Side-chain swaps in a nanobody against a DUF5063 protein

The target is a DUF5063 domain-containing protein from Bacteroidales: MKKESQTIFDKNVIEFVTVAAEFCAFLERAEGMKRKAFVDTTLKILPLLYLKASMLPKCETIGDEAPETYVTEEMYEVLRINLSDILAEKDDYLEVFLPDMAYSDQPIKKNISEDLADIYQDIRDFIFVFQLGLNETMNDSLAICQENFGMLWGQKLVNTLRALHDVKYNQEPDEEEETEEEDEYESDNDHCHCDDEDCHCEEGDCHCHDHGCHCHDDE

The starting nanobody, numbered sequentially along its chain, is: QLQLQESGPGLVKPSETLSLTCTVSGGSVDDILYYWGWIRQPPGKGLEWIGHIYVLGFAHYNPSLENRVTISVDTSKNQFSLKLSSVTAADTAVYYCARLYALQVYIGRNEFDYRGQGTLVTVSS

The predicted pose of the binder on its target:
């Protein structure tokens, strides 16, 4: 039977599967990454994953049984912990766009690591079935993944993207840029000037590292 | 049409780093359907996969070379590159840059649909 084989080989499906597989591989290999590098990369792949998911052709299940799963609780927890370790104190965020927030005085605490692990589980299970290469089960796994995008992991992706944007653009200066030896150099060395009236640059007494201090007279 | 052109020194001293660049024309290294990779052929031997990279910087390496190899992409120049550290005479080979269609990797067929002409790199004192 071949009535749905064209859908699973649609260009948009192939692009989605490719991005999804690279997303999963990235998370599986992320252990030990520096937070800045992890955030920078994740901020690029999450929007792409969302875009390709939103472009999937409509696909309906053919069979009447749920496809196999791949991600075990142990695999999920190892991944979640590895991601939590990378993000450290930046892992937490407050969810503010839930339908039930109108009935709660308190925002809901969420974790970027848990959201990413949840998305990973849905995507990795889909890829596992898709890689088996049986047209009916490939079709049904795509249909389920697409439905779960609308119901579950799509929203988690958007929430996580917002949280990661905050980590990158609202983080403290120089935290990720610095090697241990060079942290002081950047803050203190740019365009030092000393005020003519209060300060000449002398050994040990110049406040040249203050932004208000300049060592170059206005002439 | 798509063209891949290798460039870099043809002679490298032992223990130094082999460095090659592939310039892509007629296509784009940021195309999400493709991986960009390196293969080599030592004298008298078959082709050996070194590794490949996806546009977001996700690199995949041959485990036998993993601790010495780095592949990177420069989207602004439409180039990708290979660095292989601590070379020995065993690294003497013709090096090719190549493109892989991503679907081929999924179905277990790591077949390149395009590759460059190759460049001989000799490791010698």
């Amino acid at each position: 039977m071949k009535k749905e084989s064209q859908t699973i080989f649609d260009k948009n499906v192939i692009e989605f599967v490719t991005v999804a597989a690279e997303f999963c591989a990235f998370l599986e290999r992320a252990e030990g990454m520096k937070r800045k590098a992890f955030v920078d990369t994740t901020l690029k792949i999450l929007p792409l994953l969302y875009l390709k998911a939103s472009m999937l052709p409509k696909c309906e299940t053919i069979g009447d049984e749920a496809p196999e799963t791949y991600v075990t609780e142990e695999m999920y927890e190892v991944l979640r912990i590895n991601l939590s370790d990378i993000l450290a104190e930046k892992d937490d965020y407050l969810e503010v766009f839930l339908p039930d927030m109108a009935y709660s005085d308190q925002p809901i605490k969420k974790n970027i690591s848990e959201d990413l692990a949840d998305i990973y589980q849905d995507i990795r299970d889909f890829i596992f079935v898709f890689q088996l290469g049986l047209n009916e089960t490939m079709n049904d796994s795509l249909a389920i993944c697409q439905e779960n995008f609308g119901m579950l992991w799509g929203q988690k992706l958007v929430n996580t993207l917002r949280a990661l944007h905050d980590v990158k653009y609202n983080q403290e200066p120089d935290e990720e840029e610095e090697t241990e030896e060079e942290d002081e150099y950047e803050s203190d060395n740019d365009h030092c000037h000393c005020d003519d009236e209060d300060c000449h640059c002398e050994e040990g007494d110049c406040h040249c590292h203050d932004h208000g201090c300049h060592c170059h007279d206005d002439e | 049409q798509l063209q891949l052109q290798e460039s870099g020194p043809g002679l490298v001293k032992p223990s130094e780093t082999l460095s090659l660049t592939c310039t892509v024309s007629g296509g784009s290294v940021d195309d999400i359907l493709y991986y960009w990779g390196w293969i080599r052929q030592p004298p008298g031997k078959g082709l050996e996969w070194i590794g490949h990279i996806y546009v977001l910087g996700f690199a995949h390496y041959n485990p036998s070379l993993e601790n010495r190899v780095t592949i990177s992409v420069d989207t602004s120049k439409n180039q990708f590159s290979l660095k292989l550290s601590s070379v020995t005479a065993a690294d003497t080979a013709v090096y090719y840059c190549a493109r892989l269609y991503a679907l081929q990797v999924y179905i277990g067929r790591n077949e390149f649909d395009y590759r460059g002409q190759g460049t001989l790199v000799t490791v010698s004192s």

Every structure and binding effect here is a computer prediction, not a measurement.

Problem. Binder F58, in CDR2, rests against target E22, F26, T41 and I45. What does F58K do?

Solution. It is predicted to destabilize the complex severely, and no reliable pose emerges. Lysine might seem a partner for target E22, but burying its charge beside F26 and I45 probably costs more than that pairing could repay.

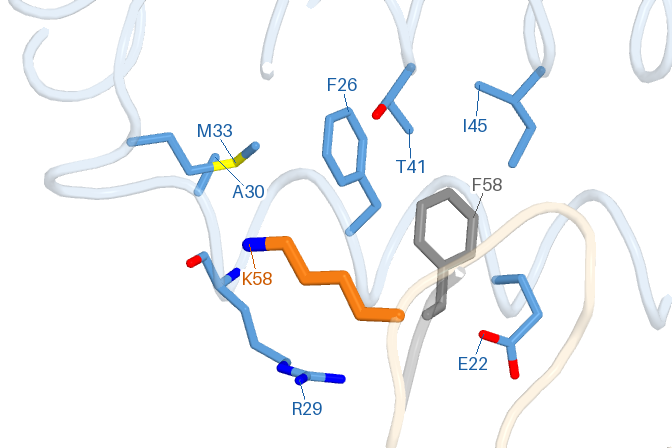
F58K overlaid on the earlier pose near target E22, F26, T41 and I45, with the old side chain gray, the new one orange and target residues blue. Throughout, dashed lines are the polar contacts of just the one model drawn; the text counts only contacts that most of the models share.

Problem. Binder Y54 touches target T18 and E22, while binder Y106, in CDR3, covers V17, T18 and A21. How does Y54T with Y106W fare?

Solution. The variant ranks far lower than the start, and its placement is uncertain. Threonine may be too short or tryptophan too bulky, but the pair cannot tell us which.

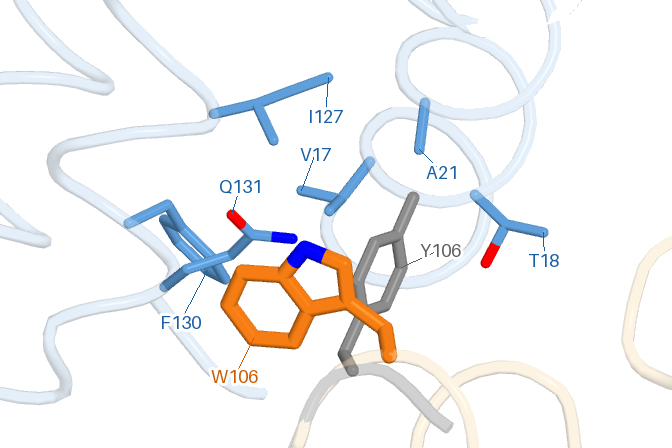
Y106W overlaid on the earlier pose, near target V17, T18, A21 and F130.

Problem. Binder H60 hydrogen-bonds to target E22 and R29, and binder Y106 lies on V17, T18 and A21. What follows from H60R with Y106E?

Solution. Predicted affinity is much lower, with no dependable pose. Arginine could repel target R29, and glutamate would bring charge to a largely nonpolar patch.

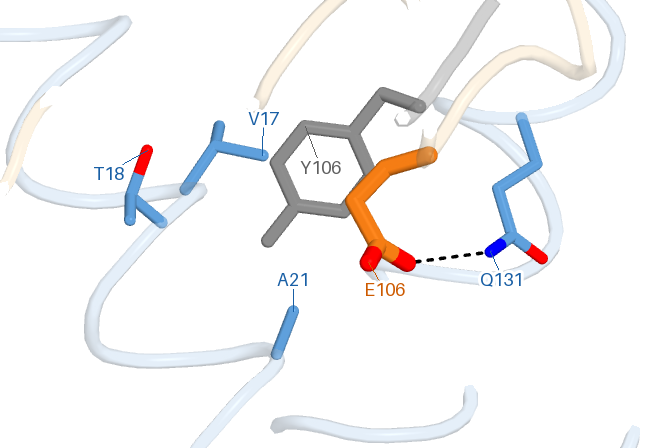
Y106E beside target V17, T18, A21 and Q131.

Problem. Binder F58 meets target E22, F26, T41 and I45, while binder H60 bridges E22 and R29. What if F58R and H60Y come together?

Solution. This variant ranks far lower and cannot be placed with confidence. Arginine plausibly repeats the trouble with lysine at 58, though tyrosine may also disrupt the histidine's hydrogen bonds.

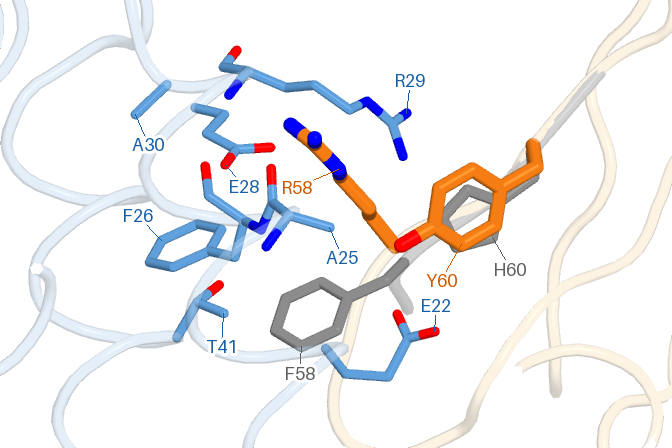
F58R and H60Y overlaid on the earlier pose, near target E22, F26 and R29.

Problem. In CDR1, binder L33 sits against target K11, I14 and E15. How does L33R compare?

Solution. Its predicted affinity is lower, and the binding geometry is unresolved. Although arginine could pair with target E15, it may be repelled by K11 and cover I14 less well than leucine.

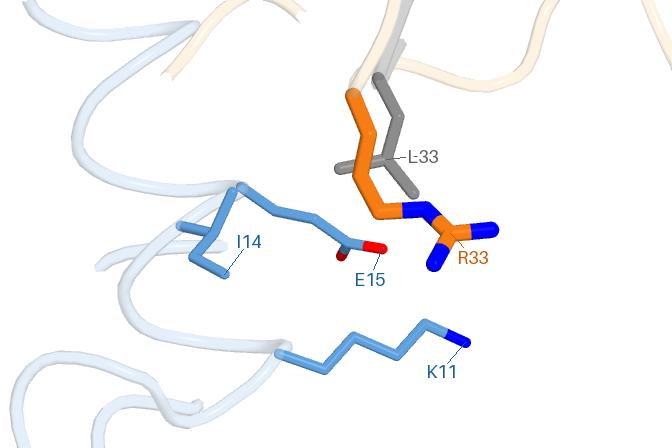
L33R beside target K11, I14 and E15.

Problem. Binder Y35 leans on target E22 and hydrogen-bonds to it, and binder H60 bonds to both E22 and R29. What do Y35W and H60N do?

Solution. Together they are predicted to destabilize the complex greatly, leaving no trustworthy pose. Tryptophan lacks the tyrosine hydroxyl and asparagine has less reach than histidine, so target E22 may lose two partners at once.

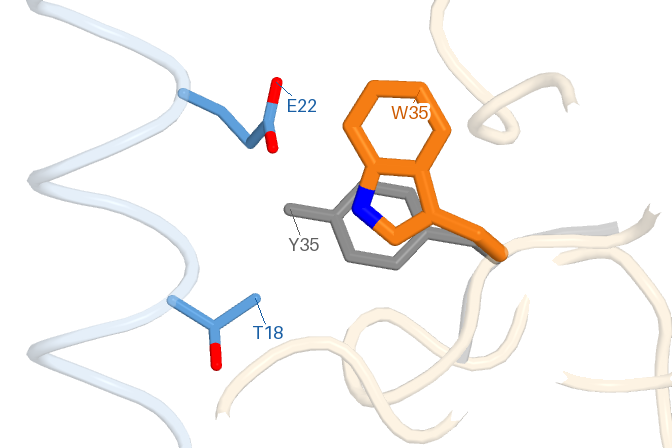
Y35W beside target T18 and E22.

Problem. Binder F58 contacts target E22, F26, T41 and I45, and binder Y106 contacts V17, T18 and A21. What happens with F58L and Y106I?

Solution. The variant ranks higher and becomes the incumbent, the design on which further swaps are made. Binder L58 keeps target F26, and binder H60 now also presses against E22. Binder I106 retains all three neighbors and adds a backbone hydrogen bond to target Q131. Compact nonpolar side chains may let the loops settle closer, but neither swap can be credited alone.

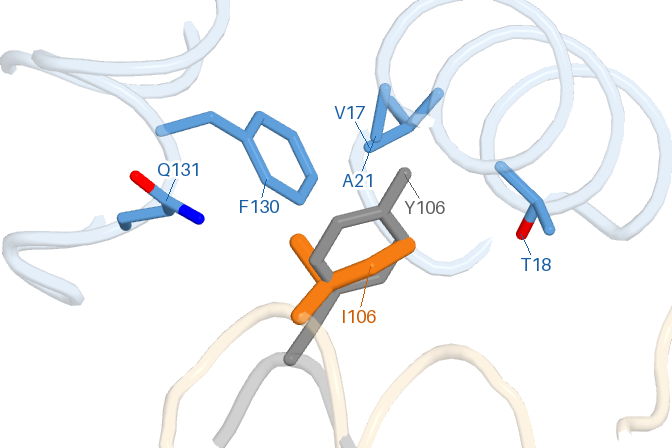
Y106I beside target V17, T18, A21 and Q131.

Problem. Binder L33 touches target K11, I14 and E15, and binder Y54 touches T18 and E22. Where does L33Y with Y54S rank?

Solution. It ranks far lower than the incumbent, without a credible pose. Serine would probably leave a gap over target T18, while tyrosine may crowd the leucine's site.

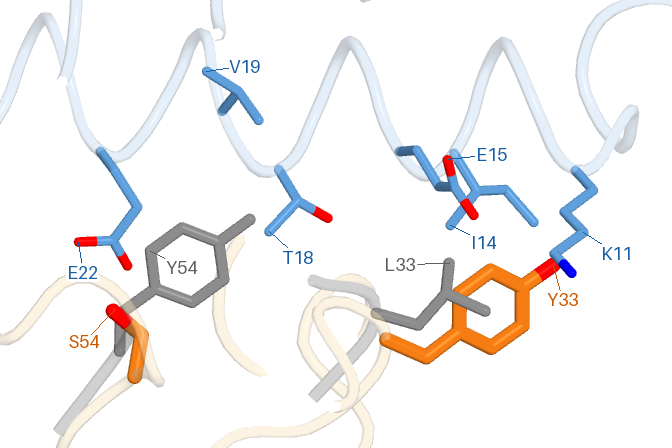
L33Y and Y54S beside target K11, I14, E15, T18 and E22.

Problem. In CDR3, binder Y101 and L103 both contact target I14. What is the effect of Y101W with L103V?

Solution. The pair is predicted to stabilize the complex, and both swaps are carried forward. Binder W101 only grazes target I14, whereas V103 keeps that contact and reaches target F130. Binder I107 also meets F130, and binder L33 loses target K11. The benefit may come from CDR3 covering the F130 ring, though each swap's share is unknown.

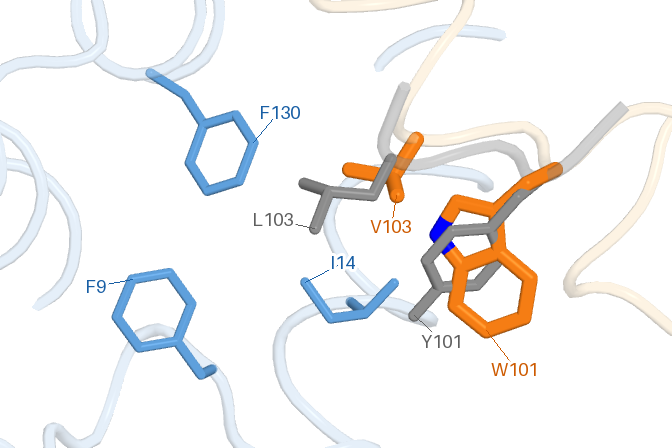
L103V and Y101W beside target F9, I14 and F130.

Problem. Binder Y54 rests on target T18 and E22, while binder I106 covers V17, T18 and A21 and bonds to Q131. How do Y54H and I106V fare?

Solution. Predicted affinity is far lower. Binder H54 keeps the same neighbors, and V106 holds the backbone bond but loses target T18 and A21. Binder L56 shifts from target K44 to L48. Thinner packing at 106 is a plausible cause, although histidine's greater polarity could also matter.

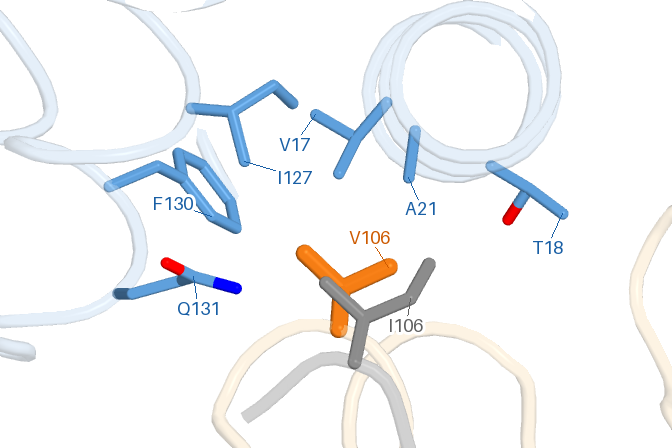
I106V beside target V17, T18, A21 and Q131.

Problem. In the incumbent, binder I32 touches target E15 and K52, and binder L58 touches E22 and F26. What do I32H and L58W bring?

Solution. The variant ranks much lower. Binder H32 loses target K52, and binder W58 leaves F26 to lie on V19, E22 and I45. Elsewhere, binder L56 trades target K44 and I45 for L48, and Y54 loses E22, while binder L33 and Y35 gain K11 and T18, respectively. Such widespread change suggests that the interface shifts to accommodate tryptophan, though H32 may share the blame.

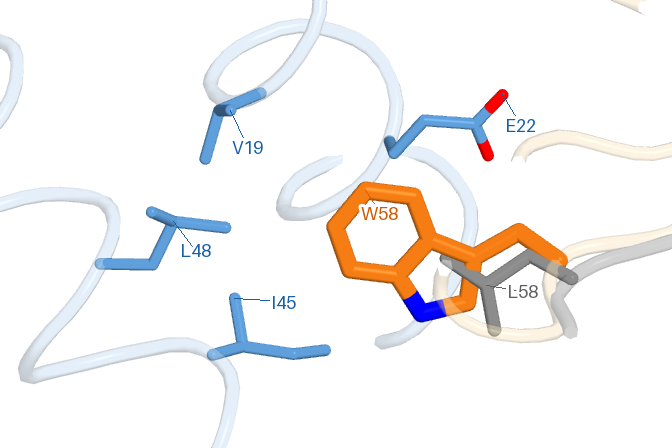
L58W near target V19, E22, I45 and L48, with the old binder overlaid on the new pose.

Problem. Binder I106 lies across target V17, T18 and A21, with its backbone bonded to Q131. What does I106A do alone?

Solution. It is predicted to destabilize the complex sharply. Alanine touches only target F130, which binder V103 and I107 both lose, and the Q131 bond disappears. Binder H60 gains a hydrogen bond to target R29, evidently too little to compensate. Isoleucine's bulk seems to seat the surrounding loop as well as cover its own patch.

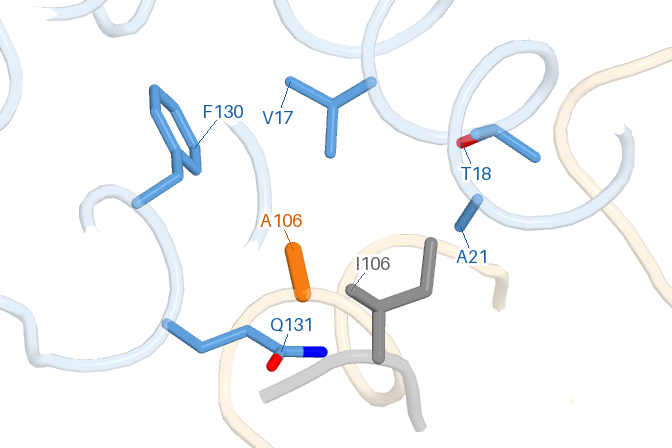
I106A beside target V17, T18, A21, F130 and Q131.

Problem. Binder L56 nestles against target K44 and I45, and the backbone of binder A59 hydrogen-bonds to R29. How does L56Y with A59Q compare?

Solution. Predicted affinity is much lower than the incumbent's. Binder Y56 touches only target L48, and Q59 makes no lasting contact. The ring may not fit the leucine's niche and so displace CDR2, but glutamine could contribute too.

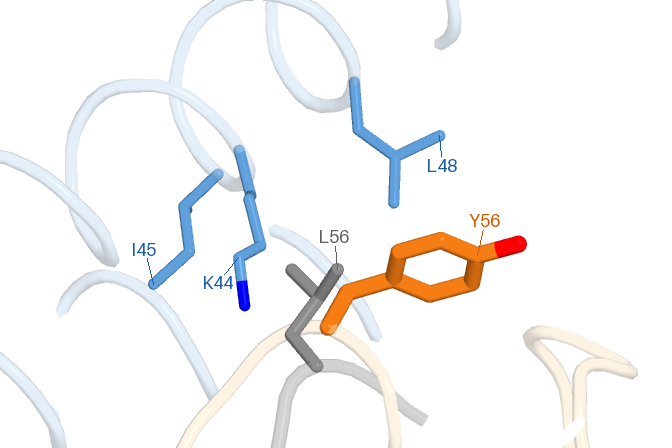
L56Y beside target K44, I45 and L48.

Problem. Binder Y54 meets target T18 and E22, and binder L58 meets E22 and F26. What comes of Y54N with L58D?

Solution. This pair ranks far lower, and no convincing pose is found. Aspartate would put negative charge near target E22, and asparagine probably cannot replace the tyrosine's broad surface.

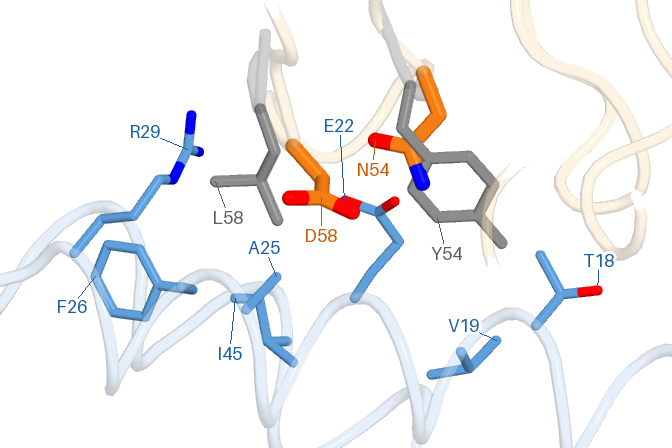
L58D and Y54N overlaid on the earlier pose, near target T18, E22 and F26.

Problem. Binder I32 lies against target E15 and K52. What happens when I32L moves its branch point?

Solution. Predicted affinity is higher, making this variant the incumbent. Leucine keeps both contacts and adds target L48, probably because branching farther from the backbone extends its nonpolar reach. The gain comes even though binder D31 now sits near the like charge of target E15.

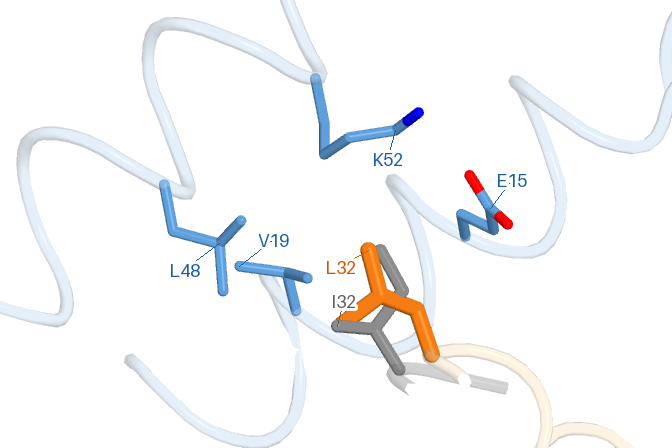
I32L beside target E15, V19, L48 and K52.

Problem. Binder L32 contacts target E15, L48 and K52, and binder A59 bonds through its backbone to R29. Where do L32N and A59Q lead?

Solution. They are predicted to destabilize the complex considerably. Binder N32 retains only target E15, while Q59 preserves the backbone bond and binder W101 gains contact with target I14. The lost packing points to position 32 as the likelier cause, though A59Q is never tested alone.

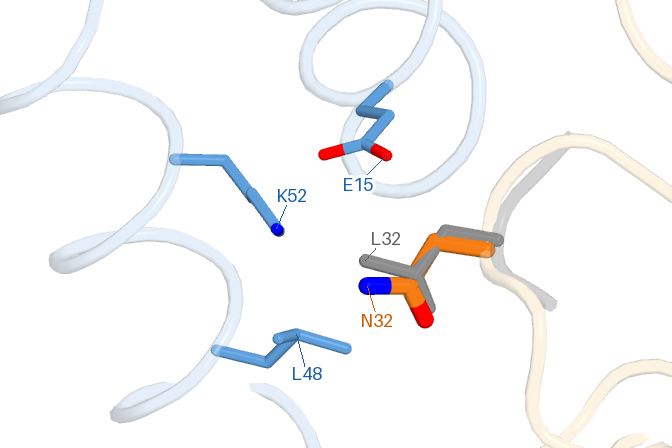
L32N beside target E15, L48 and K52.

The best design overall carries I32L, F58L, Y101W, L103V and Y106I. It ranks far higher than the start, and its interface is modelled with confidence. Its sequence is: QLQLQESGPGLVKPSETLSLTCTVSGGSVDDLLYYWGWIRQPPGKGLEWIGHIYVLGLAHYNPSLENRVTISVDTSKNQFSLKLSSVTAADTAVYYCARLWAVQVIIGRNEFDYRGQGTLVTVSS

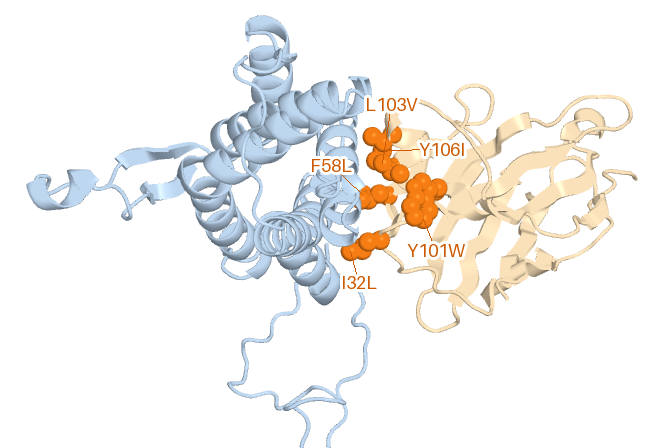
The final complex, with the target pale blue, the binder pale orange and side chains that differ from the start as orange spheres.

Against this target, the predictions favor medium-sized nonpolar side chains laid on its helices. Binder position 32 suits leucine, which reaches target L48 and K52, and binder L33 covers I14. Binder L56 and L58 share the patch formed by target F26, K44 and I45. In CDR3, isoleucine at 106 spans target V17, T18 and A21 and bonds through its backbone to Q131, while binder V103 and I107 cover F130.

The favored designs also keep a polar center. Binder Y35 and H60 hydrogen-bond to target E22, binder Y54 lays its ring over T18, V19 and E22, and the backbone of binder A59 holds R29. These positions change only in paired swaps, so their individual needs are less certain.

The predictions argue most directly against lysine at binder position 58, arginine at 33 and alanine at 106. Paired swaps also caution against other charges at 58 or 106, polar residues at 32, smaller residues at 54, tyrosine at 56 and tryptophan at 58.